Q: What are the target and the starting design?

The target, a helix-turn-helix domain-containing protein: MSMDYKMSREEIEKLVNQVVLTANETANLLDVTTQRLHVLVKQGRLVPIKVVDRVSLYFREDVEKLAEELGDLRGKYRPYE

The starting antibody Fv: VH: EVQLQQSGPVLVKPGASVKISCKASGYDFTGNNMHWVRQSNGKSLEWIGRIFPSIGLTSYKHNFKDKASLTVDKSSSTAYMELHSLTSEDSAVYYCARIKKQYWGQGTTLTVSS VL: QAVVTQESALTTSPGETVTLTCRSSTGAITEDVYVNWVQEKPDHLFTGLIAGTSERIPGVPARFSGSLIGDKAALTITGAQTEDEAIYFCALLIKNLMVFGGGTKLTVL

Predicted structure:
Amino acid sequence: MSMDYKMSREEIEKLVNQVVLTANETANLLDVTTQRLHVLVKQGRLVPIKVVDRVSLYFREDVEKLAEELGDLRGKYRPYE
Amino acid sequence: EVQLQQSGPVLVKPGASVKISCKASGYDFTGNNMHWVRQSNGKSLEWIGRIFPSIGLTSYKHNFKDKASLTVDKSSSTAYMELHSLTSEDSAVYYCARIKKQYWGQGTTLTVSS
Amino acid sequence: QAVVTQESALTTSPGETVTLTCRSSTGAITEDVYVNWVQEKPDHLFTGLIAGTSERIPGVPARFSGSLIGDKAALTITGAQTEDEAIYFCALLIKNLMVFGGGTKLTVL
């Protein structure tokens, strides 16, 4: 697949560093514990782009979207309003 | 040992700008949010915003969007907050903090006085 | 804009159980809201207690616990001690913004 690798190594490294987050980086960006992150992933609220053994990687845009969704107090059920 | 060392107290006149520094050591600076908080009259805490240094991602409380500018220098593990168009209402103690791990800087007292 | 409300002051005695609460003006505090509790002692000494509603920060005494009670977040001190006299803040992570409560001054007589 020669078209998939036309970028220089330096360009690829820069892109990966900008758009790929580890599990620990993801939890840190969201300001949640790793335990909370595991729950969010198990619930399907965040889907890793790659999982190898105990390593999971996340797409930055997905993490930023989740950050904007977490703690929405106007959720789908409002029993006290 | 985690340390957040802030720059010293500042006395300025209304209309000025100031830049407060927060030098971090003892943890992975680039991979963790740095939060900025102020405390007026020794009581209320107000969250100002945060920066995630590795990618420069910022979020601000709406009333601070035009008041504060957050930056980092990754090579020196130092976060900066620049405050613009200061008024006496901006007089407070300003903190940098790692909220998730609950490490707080020692505070920077800002006094805006005629 | 969410307003986070706490009791302004509470008084307890050594050995008593006391519960501090944290309420949001915009709705119920659910498990989706990341709730932190922070203690302030004299000389602006801030110490984190609870992360993520109920997870005690390592090194924090076991007498501190966090929970959700009804629509509110709660910090419970089971067997309060004289050194627990402090100001306690809750902080809520709401849609990528952090909102602090006004703080509760706890007096231990």
């Amino acid at each position: 697949m020669s078209m998939d690798y036309k970028m220089s190594r330096e360009e690829i490294e820069k892109l990966v560093n900008q758009v790929v987050l580890t599990a620990n980086e993801t939890a840190n960006l969201l300001d949640v514990t790793t335990q909370r992150l595991h729950v969010l992933v198990k619930q399907g609220r965040l889907v890793p782009i790659k999982v190898v053994d105990r390593v999971s990687l996340y797409f930055r845009e997905d993490v930023e979207k989740l950050a904007e969704e977490l703690g929405d107090l106007r959720g789908k059920y409002r029993p006290y309003e | 040992e985690v340390q957040l060392q802030q720059s010293g107290p500042v006395l300025v006149k209304p209309g000025a700008s100031v830049k407060i520094s927060c030098k971090a050591s003892g943890y992975d600076f680039t991979g963790n949010n740095m939060h900025w908080v102020r405390q007026s009259n020794g009581k209320s805490l107000e969250w100002i915003g945060r920066i995630f240094p590795s990618i420069g991602l910022t979020s601000y409380k709406h009333n601070f969007k035009d008041k504060a500018s957050l930056t980092v220098d990754k090579s020196s593990s130092t976060a900066y907050m620049e405050l613009h168009s200061l008024t006496s209402e901006d007089s407070a103690v300003y903190y940098c903090a790692r909220i998730k791990k609950q490490y707080w800087g020692q505070g920077t007292t800002l006094t805006v006085s005629s | 804009q969410a307003v986070v409300t706490q009791e302004s002051a509470l008084t307890t005695s050594p050995g008593e159980t006391v519960t501090l609460t944290c309420r949001s003006s915009t709705g119920a505090i659910t498990e989706d809201v990341y709730v932190n509790w922070v203690q302030e002692k004299p000389d602006h000494l801030f110490t984190g207690l609870i992360a993520g509603t109920s997870e005690r920060i390592p090194g924090v005494p076991a007498r501190f616990s966090g929970s959700l009670i009804g629509d509110k977040a709660a910090l419970t001190i089971t067997g309060a001690q004289t050194e627990d006299e402090a100001i306690y803040f809750c902080a809520l992570l709401i849609k990528n913004l952090m909102v602090f409560g006004g703080g509760t001054k706890l007096t231990v007589l």

A: Numbering runs sequentially along each chain. The heavy-chain loops gather around target Asn28, Leu29 and Asp31, while the light-chain loops reach target Asp31, Val32, Arg36, Arg45 and the stretch from Ala67 to Asp72. Nothing here is measured; all structures and effects on binding are computed.

Q: Heavy-chain Phe52 rests against target Asn28 and Leu29, and the light-chain Glu31 backbone hydrogen-bonds to target Arg36. Is heavy-chain Phe52Tyr + light-chain Glu31Leu predicted to enhance affinity over the start?

A: No, greatly diminish it. No reliable pose emerges. The added hydroxyl may fit poorly, or an acid near target Arg36 may be missed.

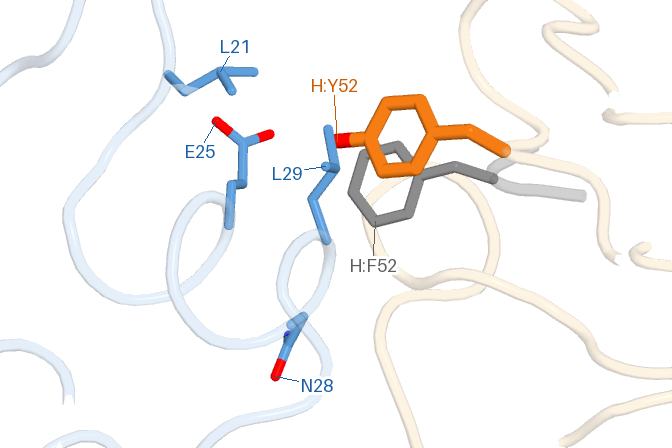
Heavy-chain Phe52Tyr on the earlier pose near target Glu25, Asn28 and Leu29, with the old side chain gray, the new one orange and the target blue. The close-ups each come from a single predicted structure, whose polar contacts are dashed; only those that persist from model to model count as bonds in the text.

Q: Heavy-chain His35 hydrogen-bonds to target Asp31. Light-chain Tyr34 lies against target Asp31 and Val32, and light-chain Glu55 grazes target Thr33 and Gln35. What is the expected outcome of heavy-chain His35Tyr + light-chain Tyr34Asp + Glu55Asp?

A: Probably diminished binding, with an uncertain pose. Tyrosine may be too large to keep the histidine's bond, though no substitution is isolated.

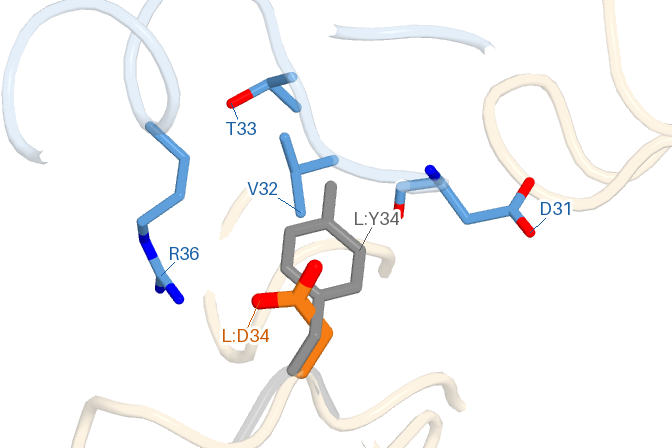
Light-chain Tyr34Asp on the earlier pose near target Asp31, Val32, Thr33 and Arg36.

Q: Heavy-chain Asn32 hydrogen-bonds to target Asn28. Light-chain Asp32 forms a salt bridge with target Arg45 and contacts Leu70 and Gly71, and light-chain Tyr34 covers target Asp31 and Val32. Which way does heavy-chain Asn32Ala + light-chain Asp32Ser + Tyr34Gln push predicted binding?

A: Sharply downward, leaving no dependable pose. Alanine cannot make the side-chain hydrogen bond, nor serine the salt bridge, and either loss could matter.

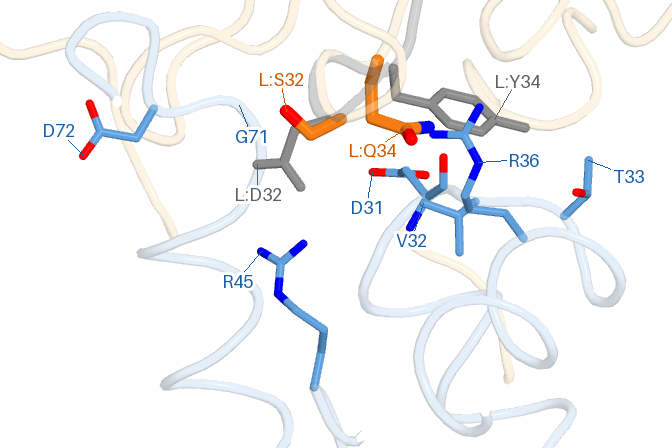
Light-chain Asp32Ser + Tyr34Gln on the earlier pose near target Val32, Arg36, Arg45 and Gly71.

Q: Heavy-chain Ile55 leans on target Arg60, and light-chain Glu55 skims target Thr33 and Gln35. Does heavy-chain Ile55Gln + light-chain Glu55Ser improve modelled affinity?

A: No, it is much diminished, and the placement is unclear. Such modest contacts do not readily explain so large a drop.

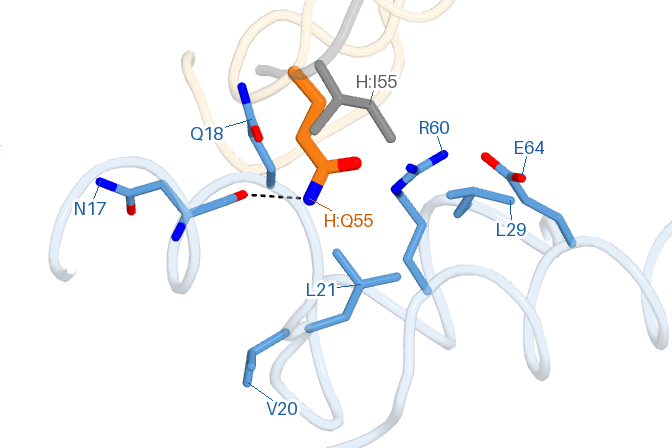
Heavy-chain Ile55Gln near target Leu21, Leu29, Arg60 and Glu64.

Q: Heavy-chain Asn33 hydrogen-bonds to target Asp31 and the backbone of Asn28 and Leu29, while light-chain Asp32 pairs with target Arg45. What is expected of heavy-chain Asn33Tyr + light-chain Asp32Val?

A: Probably far weaker binding. The pose is unresolved. A bulky ring may disrupt the close polar network, and valine offers the arginine no charge.

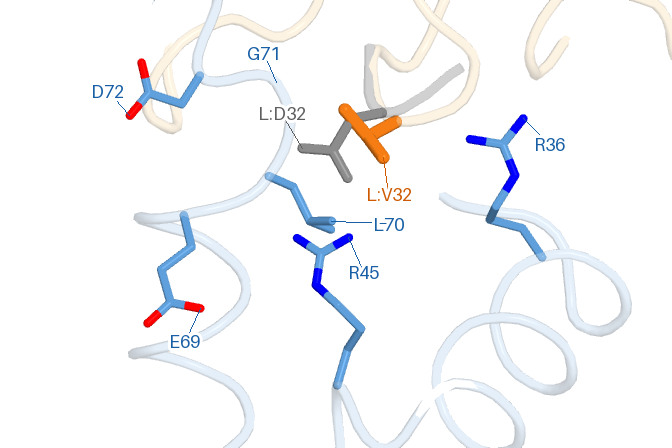
Light-chain Asp32Val on the earlier pose near target Arg36, Arg45, Leu70 and Gly71.

Q: Light-chain Val33 touches target Gly71, and light-chain Asn96 meets target Ala67, backbone to backbone. Where does light-chain Val33Gln + Asn96Val move predicted binding?

A: Downward, without a trustworthy pose. Branched valine might distort the loop backbone, but the contacts leave the cause open.

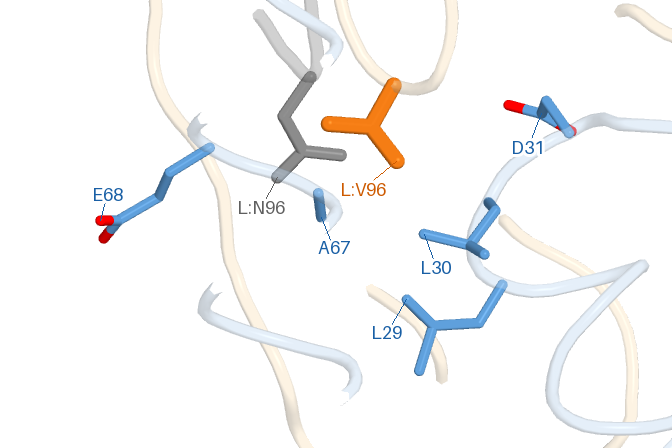
Light-chain Asn96Val near target Leu30, Ala67 and Glu68.

Q: Light-chain Val33 sits by target Gly71, and light-chain Tyr34 by target Asp31 and Val32. Is light-chain Val33Asn + Tyr34Asp predicted to enhance affinity?

A: Yes, greatly, and it becomes the best design so far. Light-chain Asn33 hydrogen-bonds to the target Gly71 backbone, and light-chain Asp34 to the target Thr33 backbone while still touching Val32. The heavy chain trades contacts at target Leu29 for others at Asn24 and Asn28. Short polar side chains seem suited to the exposed backbone of these target loops. Tyr34Asp also appeared in a weaker design, so its companions evidently matter.

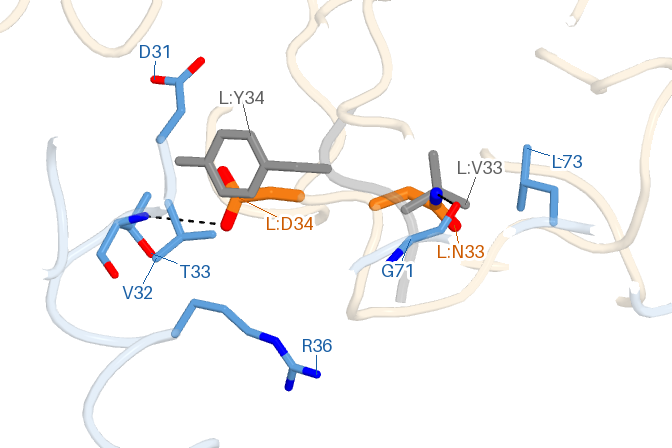
Light-chain Val33Asn + Tyr34Asp near target Val32, Thr33 and Gly71.

Q: Heavy-chain Phe52 now rests on target Glu25 and Asn28. Light-chain Lys95 lies along target Glu68 and Asp72 and bonds to Leu70 through the backbone. What is the expected outcome of heavy-chain Phe52Tyr + light-chain Lys95Tyr?

A: Probably much diminished binding, with no settled pose. A positive charge leaves an acidic patch, and Phe52Tyr again accompanies a loss, though never alone.

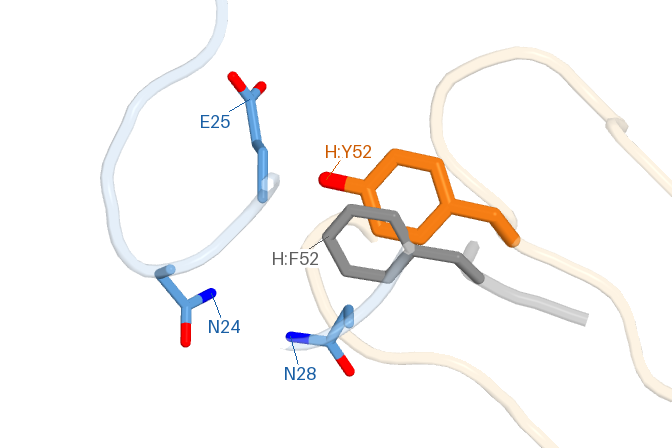
Heavy-chain Phe52Tyr on the earlier pose near target Asn24, Glu25 and Asn28.

Q: Light-chain Asn96 touches target Ala67, while light-chain Leu97 has no lasting target contact. In which direction does light-chain Asn96Lys + Leu97Thr push modelled binding?

A: Steeply downward, and the pose is doubtful. The contacts do not explain it; perhaps the leucine supports the loop's shape.

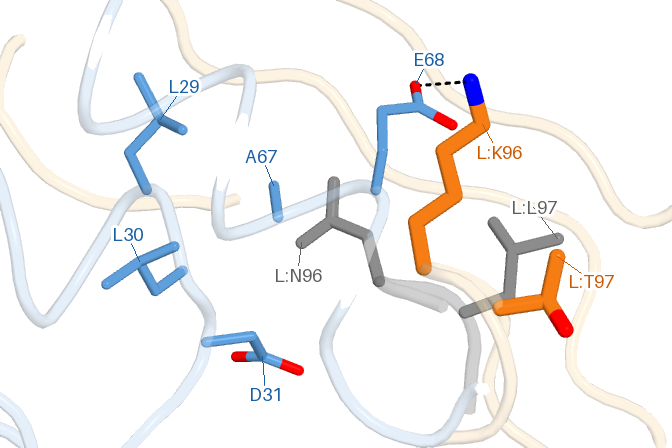
Light-chain Asn96Lys + Leu97Thr near target Leu30, Ala67 and Glu68.

Q: The heavy-chain Gly31 backbone bonds to target Asn24 and Asn28, and heavy-chain Asn33 to target Asn28 and Asp31. Does heavy-chain Gly31Asp + Asn33Thr raise predicted affinity?

A: No, it falls far, with no clear placement. In this setting, the shorter threonine may fail to sustain the asparagine's bonds.

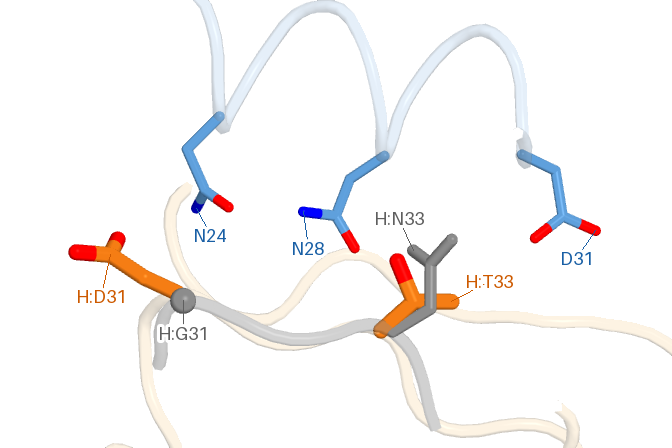
Heavy-chain Gly31Asp + Asn33Thr on the earlier pose near target Asn24, Asn28 and Asp31.

Q: Heavy-chain Arg50 forms a salt bridge with target Asp31, heavy-chain Lys100 contacts target Asp31 and Val32, and light-chain Asp32 pairs with target Arg36 and Arg45. What is expected of heavy-chain Arg50Glu + Lys100Arg + light-chain Asp32Gly?

A: Probably far poorer binding, and no credible pose. Putting an acid beside target Asp31 and removing one from the target arginines could both hurt.

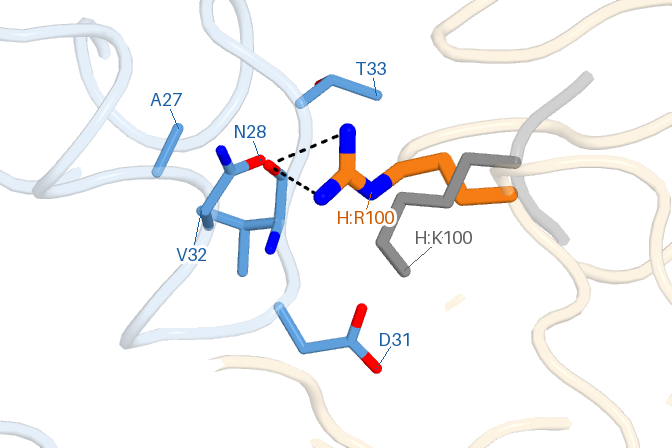
Heavy-chain Lys100Arg near target Asn28, Asp31 and Val32.

Q: Heavy-chain Asn32 brushes target Asn28, heavy-chain Leu57 rests on target Leu29, and light-chain Ile94 on target Leu73. Which way does heavy-chain Asn32Ser + Leu57Val + light-chain Ile94Tyr send predicted binding?

A: Downward. The serine still brushes target Asn28, the valine only just reaches Leu29 and Arg60, and the tyrosine shifts to Gly71. Looser contact with both target leucines may contribute, as may the lost salt bridge between heavy-chain Arg50 and target Asp31.

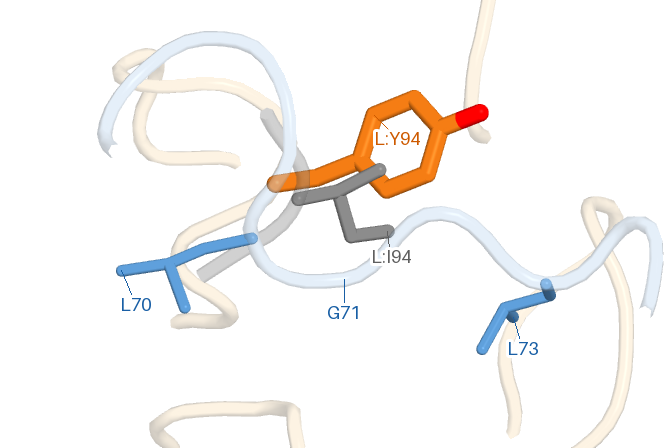
Light-chain Ile94Tyr near target Leu70, Gly71 and Leu73.

Q: Light-chain Gly27 hardly reaches target Leu73, and light-chain Gly52 hardly reaches target Thr33. Does light-chain Gly27Glu + Gly52Tyr enhance computed affinity?

A: No, it is greatly diminished. The glutamate meets target Leu73 and Arg74, and the tyrosine covers target Asp31 through Thr33. However, the heavy chain slips back toward target Leu29, losing bonds to Asn24 and Asn28. The added bulk may displace the binder.

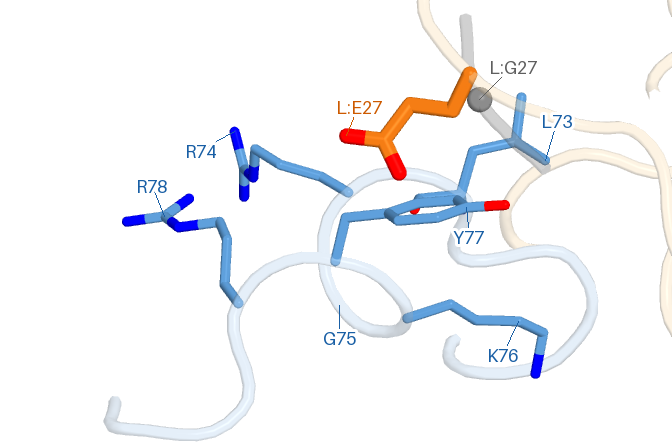
Light-chain Gly27Glu near target Leu73, Arg74 and Gly75.

Q: Heavy-chain Ile55 now only grazes target Glu25 and Arg60, and light-chain Leu93 sits against target Asp31. What is the expected outcome of heavy-chain Ile55Leu + light-chain Leu93Arg?

A: Probably improved binding, making this the best design so far. The leucine settles against target Glu25. The arginine lies along target Leu30 and Leu70 and hydrogen-bonds to their backbones and that of Ala67. Its long, donor-rich side chain plausibly ties two target segments together, though the leucine may share the credit.

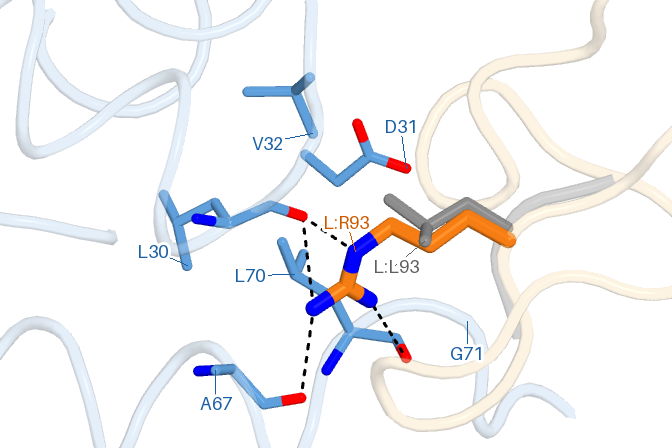
Light-chain Leu93Arg near target Leu30, Ala67 and Leu70.

Q: Light-chain Thr26 and Gly27 both skim target Leu73. In which direction does light-chain Thr26Ser + Gly27Ile push predicted binding?

A: Nowhere much, so neither substitution is kept. The serine's backbone bonds to target Arg74, and the isoleucine brushes target Gly71 through Arg74. These contacts may be too peripheral to matter.

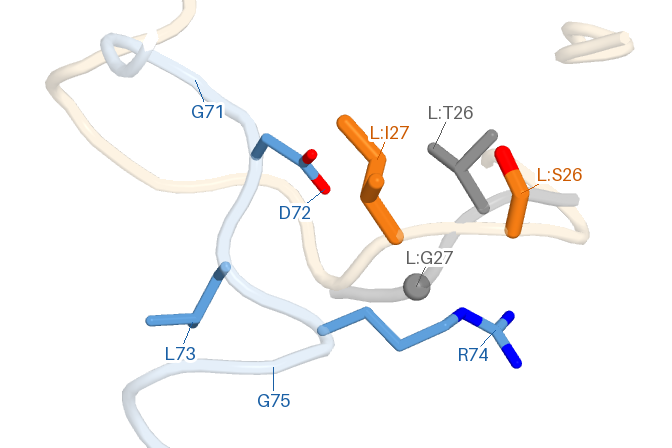
Light-chain Thr26Ser + Gly27Ile near target Gly71, Asp72, Leu73 and Arg74.

Q: Heavy-chain Leu57 touches target Leu29, light-chain Asn96 touches target Ala67, and light-chain Met98 grazes target Asp31. Is heavy-chain Leu57Asp + light-chain Asn96Arg + Met98Lys predicted to enhance affinity?

A: Yes, and it becomes the best design so far. The aspartate keeps the target Leu29 contact and pairs with Arg60, the arginine pairs with target Glu68, and the lysine with target Asp31. Matching charges apparently outweighs the aspartate's closeness to target Glu64 and two lost bonds: heavy-chain Arg50's salt bridge and light-chain Arg93's link to target Ala67.

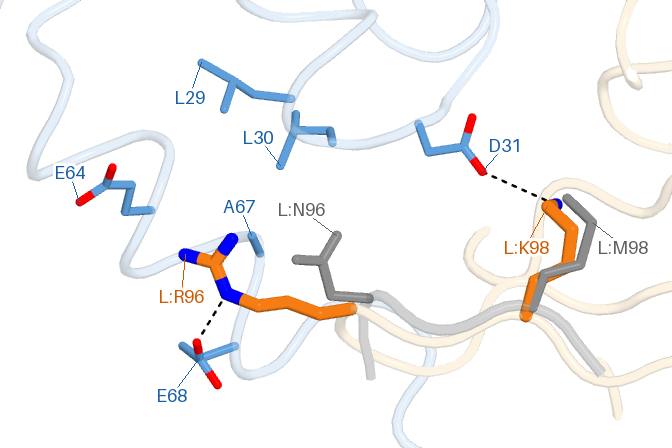
Light-chain Asn96Arg + Met98Lys near target Asp31, Ala67 and Glu68.

Q: Heavy-chain Gly31 bonds to target Asn24 and Asn28, heavy-chain Asn33 to target Asn28 and Asp31, and heavy-chain Lys100 now has a salt bridge with target Asp31. What is expected of heavy-chain Gly31Asp + Asn33Thr + Lys100Gln?

A: Probably unchanged binding, so the best design so far stands. The aspartate preserves the backbone bonds, the threonine holds target Asn28, and the glutamine hydrogen-bonds to target Asp31. The first two substitutions fared badly before; the glutamine or the substitutions adopted since may compensate.

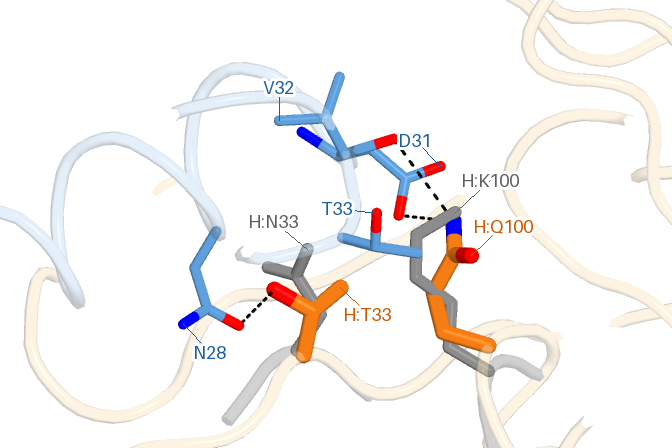
Heavy-chain Asn33Thr + Lys100Gln near target Asn28, Asp31 and Val32.

Q: Heavy-chain Arg50 touches target Asp31, heavy-chain Leu55 now touches target Leu29, and light-chain Arg96 pairs with target Glu68. Where does heavy-chain Arg50Asn + Leu55Tyr + light-chain Arg96Lys move predicted binding?

A: Downward. The asparagine loses steady target contact, and the tyrosine shifts to target Glu25. The lysine forms salt bridges with target Glu64 and Glu68, so the heavy-chain substitutions seem the likelier cause.

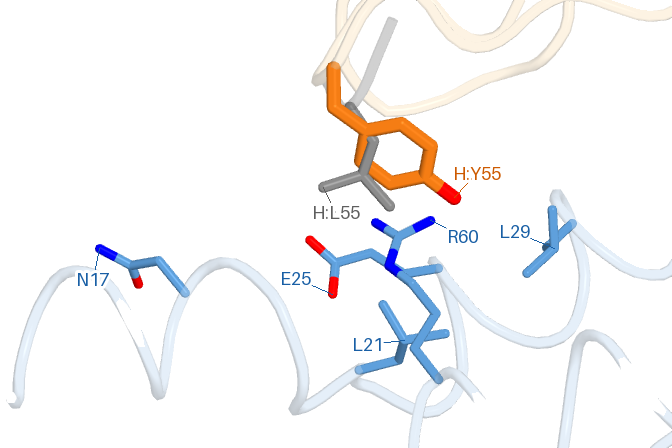
Heavy-chain Leu55Tyr near target Leu21, Glu25, Leu29 and Arg60.

Q: Which design is best overall?

A: The one carrying heavy-chain Ile55Leu + Leu57Asp and light-chain Val33Asn + Tyr34Asp + Leu93Arg + Asn96Arg + Met98Lys. It is predicted to bind far better than the start, with a confidently modelled interface.

Its sequence: VH: EVQLQQSGPVLVKPGASVKISCKASGYDFTGNNMHWVRQSNGKSLEWIGRIFPSLGDTSYKHNFKDKASLTVDKSSSTAYMELHSLTSEDSAVYYCARIKKQYWGQGTTLTVSS VL: QAVVTQESALTTSPGETVTLTCRSSTGAITEDNDVNWVQEKPDHLFTGLIAGTSERIPGVPARFSGSLIGDKAALTITGAQTEDEAIYFCALRIKRLKVFGGGTKLTVL

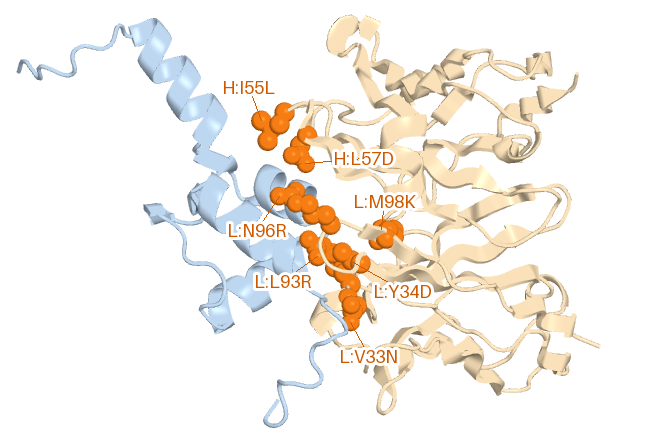
The whole final complex, with the target pale blue, the binder pale orange and side chains that differ from the start as orange spheres.

Q: What does this target want from a binder?

A: The predictions favor polar and positive side chains around target Asp31: heavy-chain Asn33, His35, Arg50 and Lys100, and light-chain Lys98. They favor bases at light-chain 95 and 96 facing the acidic patch around target Glu68, and acids at light-chain 31 and 32 and heavy-chain 57 facing target Arg36, Arg45 and Arg60. Exposed target backbone suits short polar residues at light-chain 33 and 34 and a long arginine at light-chain 93. Heavy-chain Phe52 and Leu55 and light-chain Ile94 supply hydrophobic contact, while the backbone at heavy-chain 31 and 33 holds target Asn28.

They disfavor removing light-chain Asp32 or heavy-chain Arg50, and crowding the interface with new tyrosines, which appear only in weaker designs. Since substitutions always came in groups, these preferences are inferences, and they may shift with the surrounding sequence.